# Side-chain replacements in a minibinder against a Streptomyces YjfA family protein

Target, a YjfA family protein from Streptomyces: MGAALVLLCLSPTLAATSAAAAETAGCTRSGCTGKDPIVMGCDADAQVIEQINQGNDIELKLVWSPACQATWAKVSVNPLYQQPVYAALWQTPTLGGFAAPRPTPSITTSNPSGVSPMGDWKMTSKACWNSRNDNWEPEPLLYEEGGKVIPTALINGDCTDWI

Starting minibinder, 92 residues: QNYLVKVVVYDEDGDEDPLEDVTVSVDGETITPLSSTIDDDFKTIVFIPDTLEGLKINLPGAVVEDLEEGEQEYEVDDFEVEVQVRKLEPAQ

Folding the sequences together gives this model.
Amino acid sequence: MGAALVLLCLSPTLAATSAAAAETAGCTRSGCTGKDPIVMGCDADAQVIEQINQGNDIELKLVWSPACQATWAKVSVNPLYQQPVYAALWQTPTLGGFAAPRPTPSITTSNPSGVSPMGDWKMTSKACWNSRNDNWEPEPLLYEEGGKVIPTALINGDCTDWI
Amino acid sequence: QNYLVKVVVYDEDGDEDPLEDVTVSVDGETITPLSSTIDDDFKTIVFIPDTLEGLKINLPGAVVEDLEEGEQEYEVDDFEVEVQVRKLEPAQ
């Protein structure tokens, strides 16, 4: 138990991070839905739930804020990557219905990273990217295989697992 | 320290009924997971605890405990259990 007190140098940084995140959280859970995680202060304590990479070109993260109890997608694209990248957070609805994407802002050479609007972290979520934006269909709650266009992963992109 | 814990439990006989009784707890208190789904013959539980101490996966007739960071597999009674434990990193 004395060793834990000796490690207070590490604890102050963790405590400061937790305290700062709690003081800057502008929303919680469903109150964060559709809002910008940076504007609401949720990015201050963000942690990576899942990450996928396309070589050295695309880094896609599903992230959450413990203080806000909210989740979102974060994407970074190598500025030398010459194909379009569209990214979004997807969530399943609590009461049924179709999942819909919460897309990041447009990714460009001059703005090669972005975050999606948030969703409640208790909703099952995934982050996705693809190279085409022209056929984003609402994903059904229980999407069926066999001829249905999957909005993000099956054509020219990838997704995290549902979390 | 938050961890992402993903648990996949298979029933050896492929029965779904025993899987409904699979829960997770910390120090004897059952936790409501982030998600808990049964798909065919396996159950997936995902949760984000702030400690691994006292964390248990409760099965009918068995318990998996003393989880560590990394990937682990257990065979317990009529179940196969796969566990992934990962420290969550700052997104920065």

The site includes a target strand, Q47 to E50, and the loop residues W121 and K122. In the starting design, binder E89 and A91 form backbone hydrogen bonds with target V48 and A46, and binder R86 bonds to the backbone of target I49. Binder N2 and L88 meet target Q47, while binder L34 and I48 lie against target W121.

Every structure, gain and loss described here is computed rather than measured. Each variant is compared with the parent sequence, the best design up to that point, and all replacements are in the binder.

1. Q: What do N2K and L34M do together? A: The pair is predicted to be deleterious. In the parent sequence, loop residue N2 hydrogen bonds to target Q47, and L34 rests against target W121 and K122. Lysine replaces a short amide with a long charged chain, and methionine is more flexible than leucine. The variant cannot be placed reliably on the target, so the fate of these contacts is unknown.

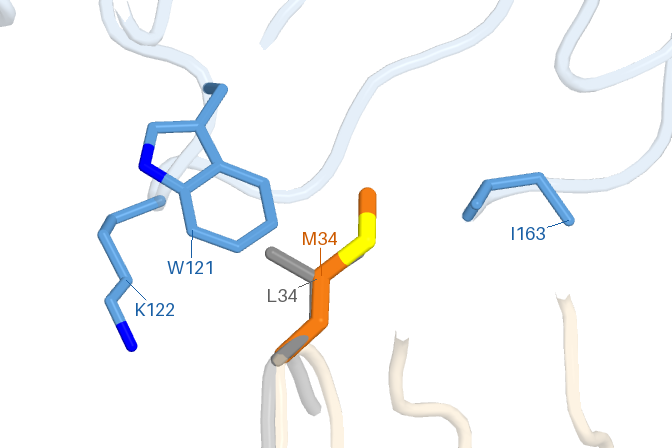
L34M overlaid on the parent pose near target W121, K122 and I163, with the old side chain gray, the new one orange and target residues blue. Throughout, dashed lines are the polar contacts of just the one model drawn; the description keeps to bonds found in a majority of the models.

2. Q: How does R86Y with P90Q fare? A: Predicted affinity falls. Binder R86 reaches from a strand to the backbone of target I49, while P90 only grazes target A46 to V48. No dependable binding arrangement emerges. Losing arginine's hydrogen bond or proline's restraint on the loop could each be responsible.

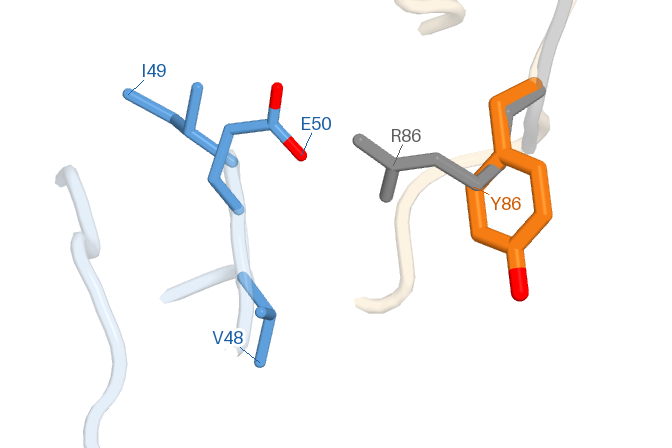
R86Y overlaid on the parent pose beside target V48, I49 and E50.

3. Q: What follows from K6P and R86M? A: Predicted binding is weaker, and the binder's placement is uncertain. Methionine cannot reproduce the bond from R86 to target I49. Binder K6 has no consistent target partner here, but it sits in the first strand, where proline removes a backbone hydrogen bond donor and may disturb the sheet.

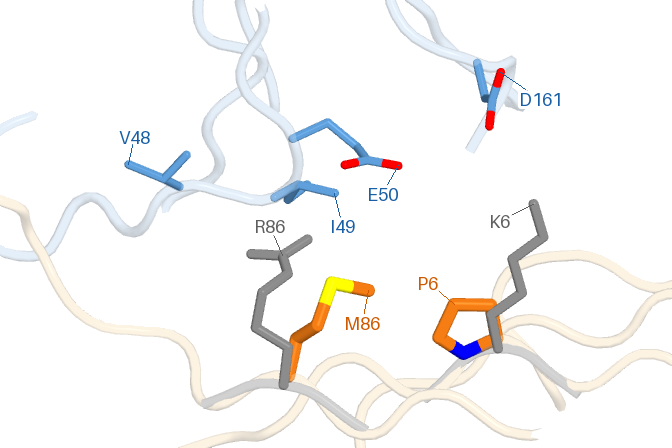
R86M and K6P overlaid on the parent pose near target V48, I49, E50 and D161.

4. Q: What is the effect of E89S with P90D? A: The predicted effect is negative. Binder E89 pairs with target V48 through its backbone, which serine could also do in principle. The variant has no well-defined docking position. As in variant 2, removing P90 may loosen the binder's tail, although neither variant tests that alone.

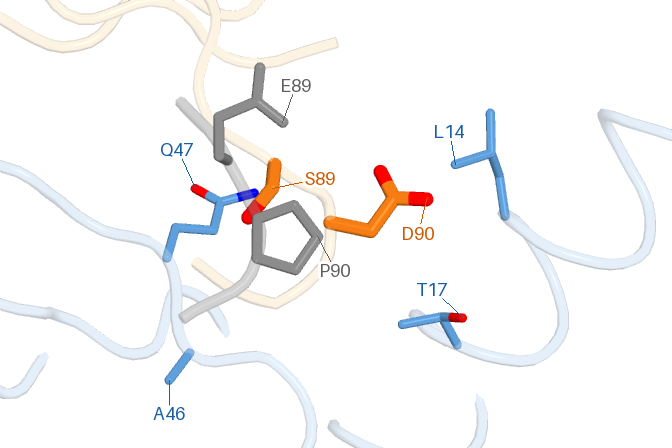
E89S and P90D overlaid on the parent pose with target L14, T17, A46 and Q47.

5. Q: What happens with V8K and A91L? A: Predicted affinity rises sharply. In the binder's tail, L91 keeps the backbone bond to target A46 and contact with A46 and V63, and now also lies against target V48, K61 and K74. Leucine plausibly fills this patch of small nonpolar groups and lysine stems better than alanine. Binder K8, in the first strand, finds no steady partner, but nearby K6 gains a salt bridge to target E50. The credit cannot be divided, and both replacements enter the parent sequence.

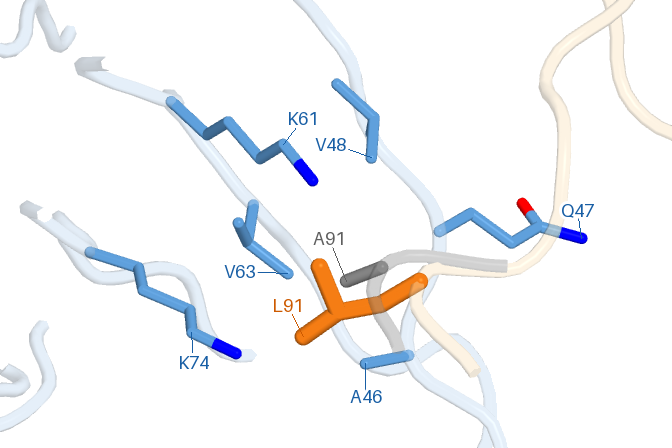
A91L among target A46, Q47, V48, K61, V63 and K74.

6. Q: How do K6N and L88Y affect the design? A: This variant is expected to be a much weaker binder. In the parent sequence, K6 forms salt bridges with target E50 and D161, and loop residue L88 leans on target Q47. Asparagine removes the charge, and tyrosine adds bulk beside the target strand. Either may matter, as the complex cannot be modelled with confidence.

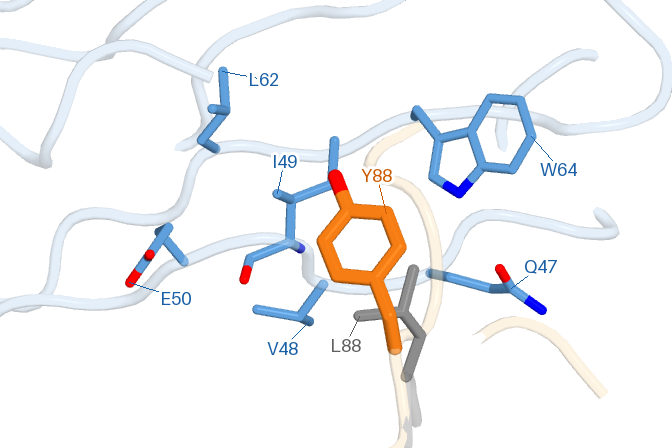
L88Y overlaid on the parent pose near target Q47 to E50, L62 and W64.

7. Q: What does K6M do alone? A: It is predicted to be deleterious. The salt bridges to target E50 and D161 disappear, and methionine makes no lasting contact in their place. Because methionine is similarly long and unbranched, this acidic patch appears to favor the positive charge itself.

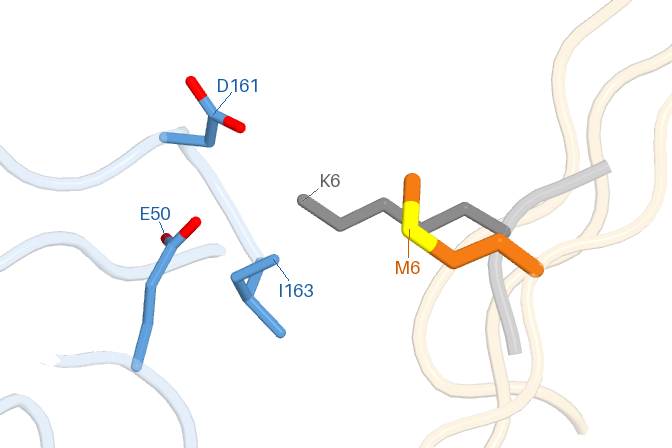
K6M beside target E50, D161 and I163.

8. Q: What does L91S do alone? A: Predicted affinity falls. Serine retains the backbone bond to target A46, touches target A46 and Q47, and hydrogen bonds to target K74. However, it gives up leucine's packing against target V48, K61, V63 and K74. The polar bond apparently does not repay the lost nonpolar contact.

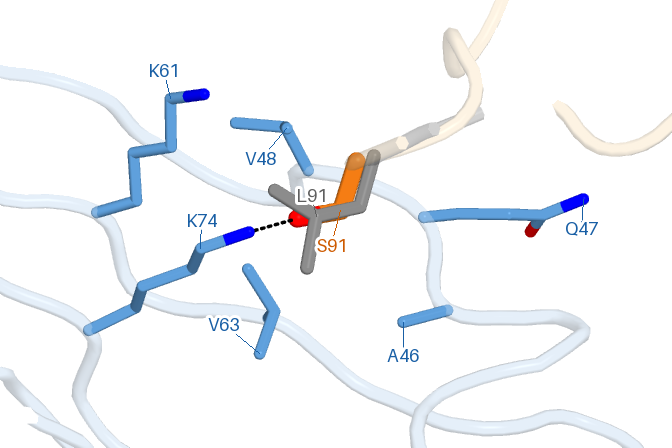
L91S among target A46, Q47, V48, K61, V63 and K74.

9. Q: What comes of L88I with E89D? A: Predicted binding is much weaker, with no trustworthy pose. The parent's L88 touches target Q47, and its E89 pairs with the backbone of target V48. Both replacements conserve chemical class, but isoleucine branches closer to the backbone and aspartate brings its charge closer. Either might disturb the shape needed for pairing.

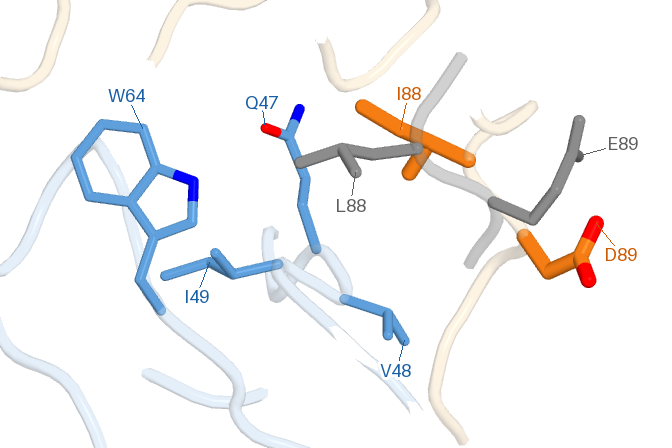
L88I and E89D beside target Q47, V48, I49 and W64.

10. Q: How does L88F fare by itself? A: The predicted effect is strongly negative. Leucine fits against target Q47, whereas the phenylalanine variant has no reliable placement. A rigid aromatic ring may be too bulky next to the backbone pairing, which could also contribute to the result with tyrosine in variant 6.

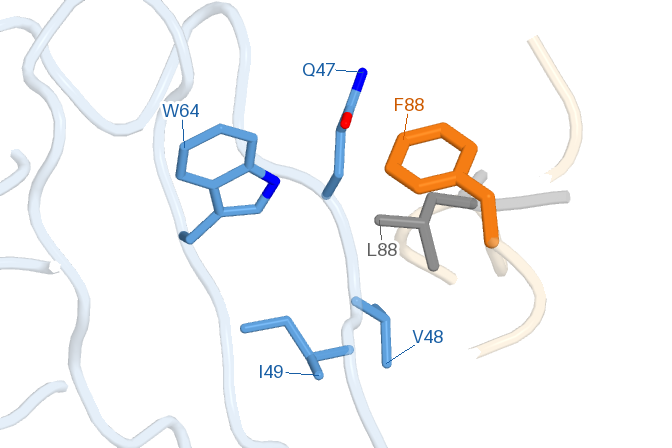
L88F beside target Q47, V48, I49 and W64.

11. Q: What do R86I and L88Y do together? A: Predicted affinity falls steeply, and the binding mode is unresolved. In this parent sequence, R86 both bonds to the backbone of target I49 and forms a salt bridge with target E50. Isoleucine's side chain can do neither. Tyrosine again puts a ring where leucine meets target Q47, so both replacements are plausible causes.

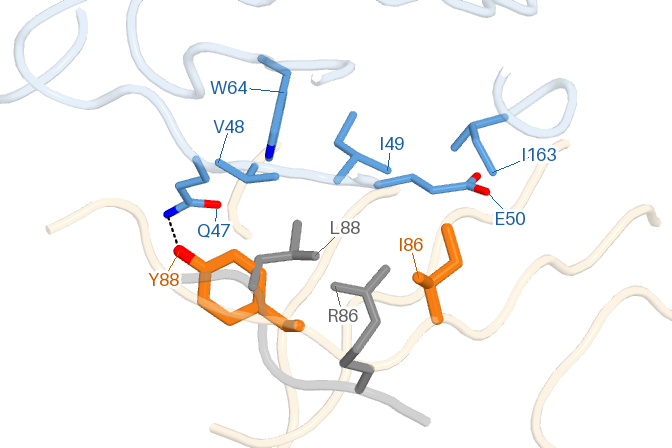
L88Y and R86I near target Q47 to E50, W64 and I163.

12. Q: What is the effect of I48L with E89M? A: The pair is predicted to be highly deleterious. Binder I48 sits in a loop against target I49, W64 and W121, and binder E89 pairs with target V48. Leucine stays nonpolar and methionine keeps the backbone groups, so these contacts do not readily explain the loss. There is no reliable model of the new complex to clarify it.

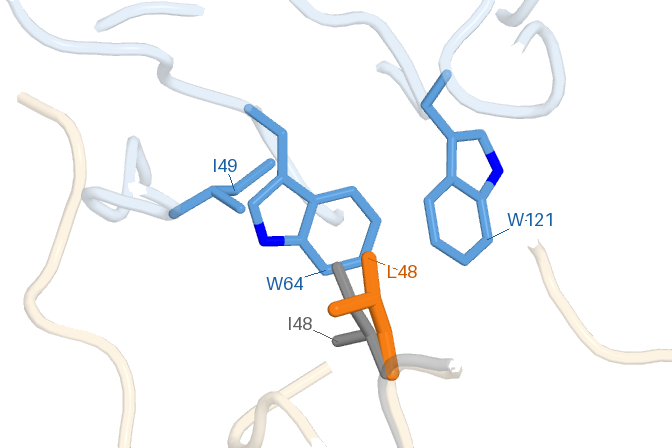
I48L overlaid on the parent pose against target I49, W64 and W121.

13. Q: What happens with L34K alone? A: It is predicted to be beneficial. Like leucine, lysine at this loop position lies against target W121 and I163, but it adds hydrogen bonds to the backbone of target W121, M123 and I163. A hydrocarbon stem with an amino tip seems to suit a nonpolar surface bordered by backbone oxygens. Binder R86 loses its salt bridge to target E50, yet the net gain carries K34 into the parent sequence.

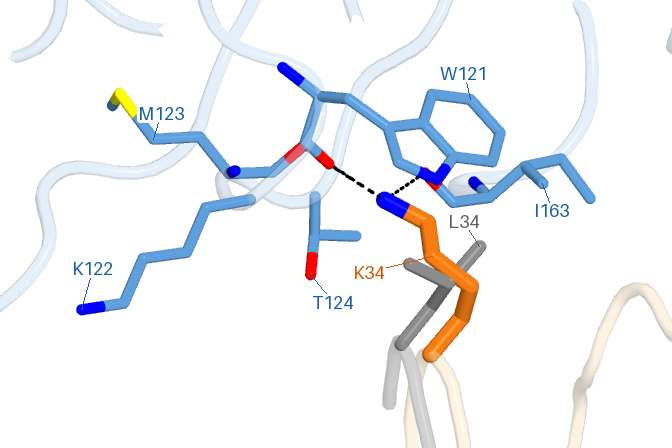
L34K beside target W121 to T124 and I163.

14. Q: What follows from L88V and E89L? A: Predicted binding is weaker. V88 touches target Q47 and now I49, and L89 keeps the backbone bond to target V48. Binder R86 regains its bridge to target E50 and binder L91 picks up target K61, while binder N2 loses its packing against target Q47. These mixed changes offer no clear explanation.

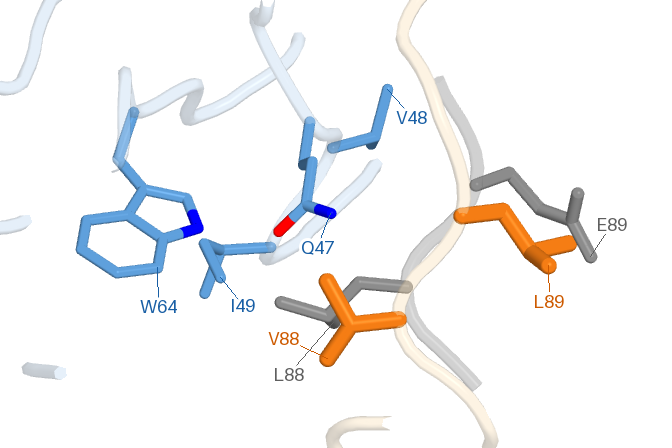
L88V and E89L beside target Q47, V48, I49 and W64.

15. Q: How does V46P with L88A fare? A: This variant is expected to be a stronger binder. At strand position 46, proline keeps valine's contact with target I163, and A88 still touches target Q47. Elsewhere, binder K8 gains a salt bridge to target D161, binder S35 meets target T124, and binder T37 meets target W162, while binder R86 loses its bond to target I49. The binder may settle differently against the target, though neither replacement can be credited alone. Both join the parent sequence.

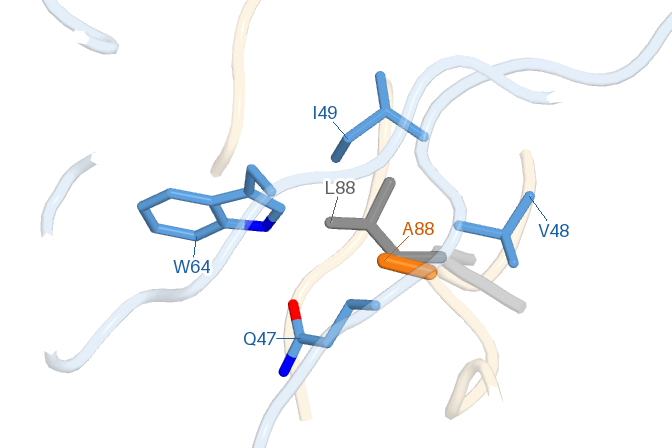
L88A beside target Q47, V48, I49 and W64.

16. Q: What comes of L4E and K8V? A: The predicted effect is strongly negative, and no convincing pose remains. Both positions lie in the binder's first strand. L4 nestles against target I49, E50 and I163, so glutamate would put a negative charge among nonpolar groups and beside another acid. Valine at position 8 cannot keep the salt bridge to target D161. Both changes probably work against this surface.

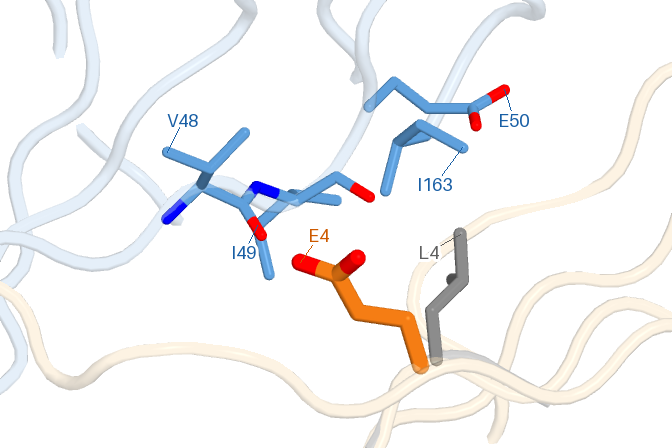
L4E overlaid on the parent pose near target V48, I49, E50 and I163.

17. Q: What do K34G and A88S do together? A: Predicted affinity falls sharply, leaving the binder's position in doubt. Glycine removes the side chain that lies against target W121 and I163 and bonds to the nearby target backbone. Serine adds a hydroxyl where alanine meets target Q47. Variant 13 makes the loss of K34 a likely contributor, but serine's share is unknown.

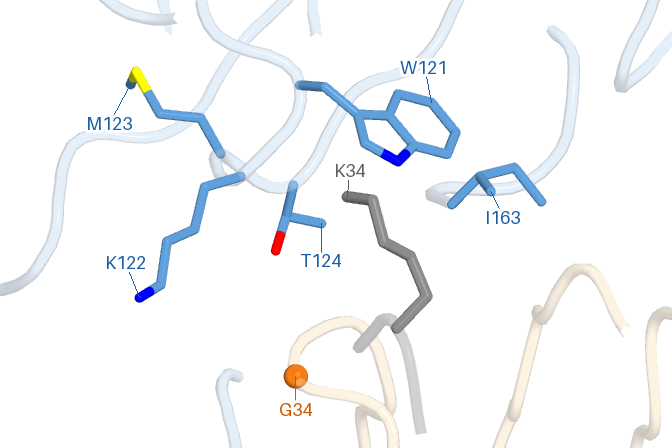
K34G overlaid on the parent pose beside target W121 to T124 and I163.

18. Q: What happens with E89I and L91Y? A: The pair is predicted to be deleterious. Both backbone bonds persist, and I89 adds packing against target V48. Y91 keeps leucine's contacts with target A46, V48, V63 and K74 and extends to target D43, Q47 and W72. The contacts do not account for the decline, a reminder that touching more of the target need not improve predicted binding.

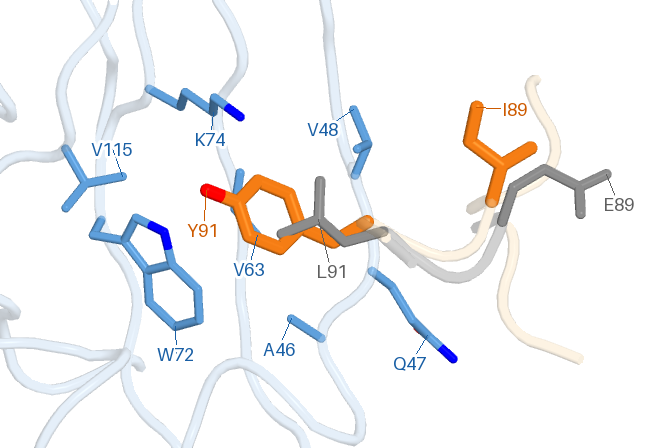
L91Y and E89I near target A46, Q47, V48, V63, W72 and K74.

The best design overall is variant 15, which carries V8K, L34K, V46P, L88A and A91L and is predicted to bind much more strongly than the starting design.

Its sequence: QNYLVKVKVYDEDGDEDPLEDVTVSVDGETITPKSSTIDDDFKTIPFIPDTLEGLKINLPGAVVEDLEEGEQEYEVDDFEVEVQVRKAEPLQ

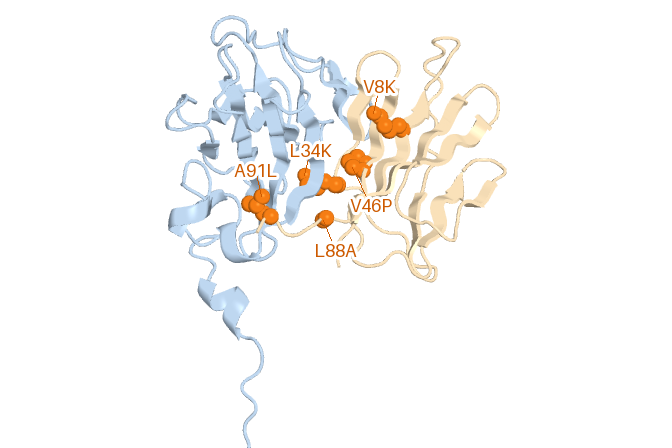
The whole final complex, with the target pale blue, the binder pale orange and side chains that differ from the start shown as orange spheres.

In this confidently modelled interface, backbone hydrogen bonds join binder E89 and L91 to target V48 and A46, and binder I38 to target K148 and I150. Binder N2 and Q92 add hydrogen bonds to target Q47 and D43, respectively, and binder R86 forms a salt bridge with target E50.

The predictions most directly favor three binder side chains: leucine at 91 for the patch around target V48 and V63, a positive charge at 6 for target E50 and D161, and lysine at 34 for target W121 and the surrounding backbone. With less certainty, because the evidence comes from paired replacements, they favor nonpolar L4 and I48, basic K8 and R86, small A88 together with P46, and an unchanged E89 and P90.

The predictions disfavor an aromatic ring at binder position 88, serine at 91 and loss of the charge at 6. Paired replacements also caution against an acid at 4, glycine at 34 and tyrosine at 91. Overall, they favor a tail that pairs closely with the target strand, moderately sized nonpolar groups along it, and positive charges facing the target's acidic patch.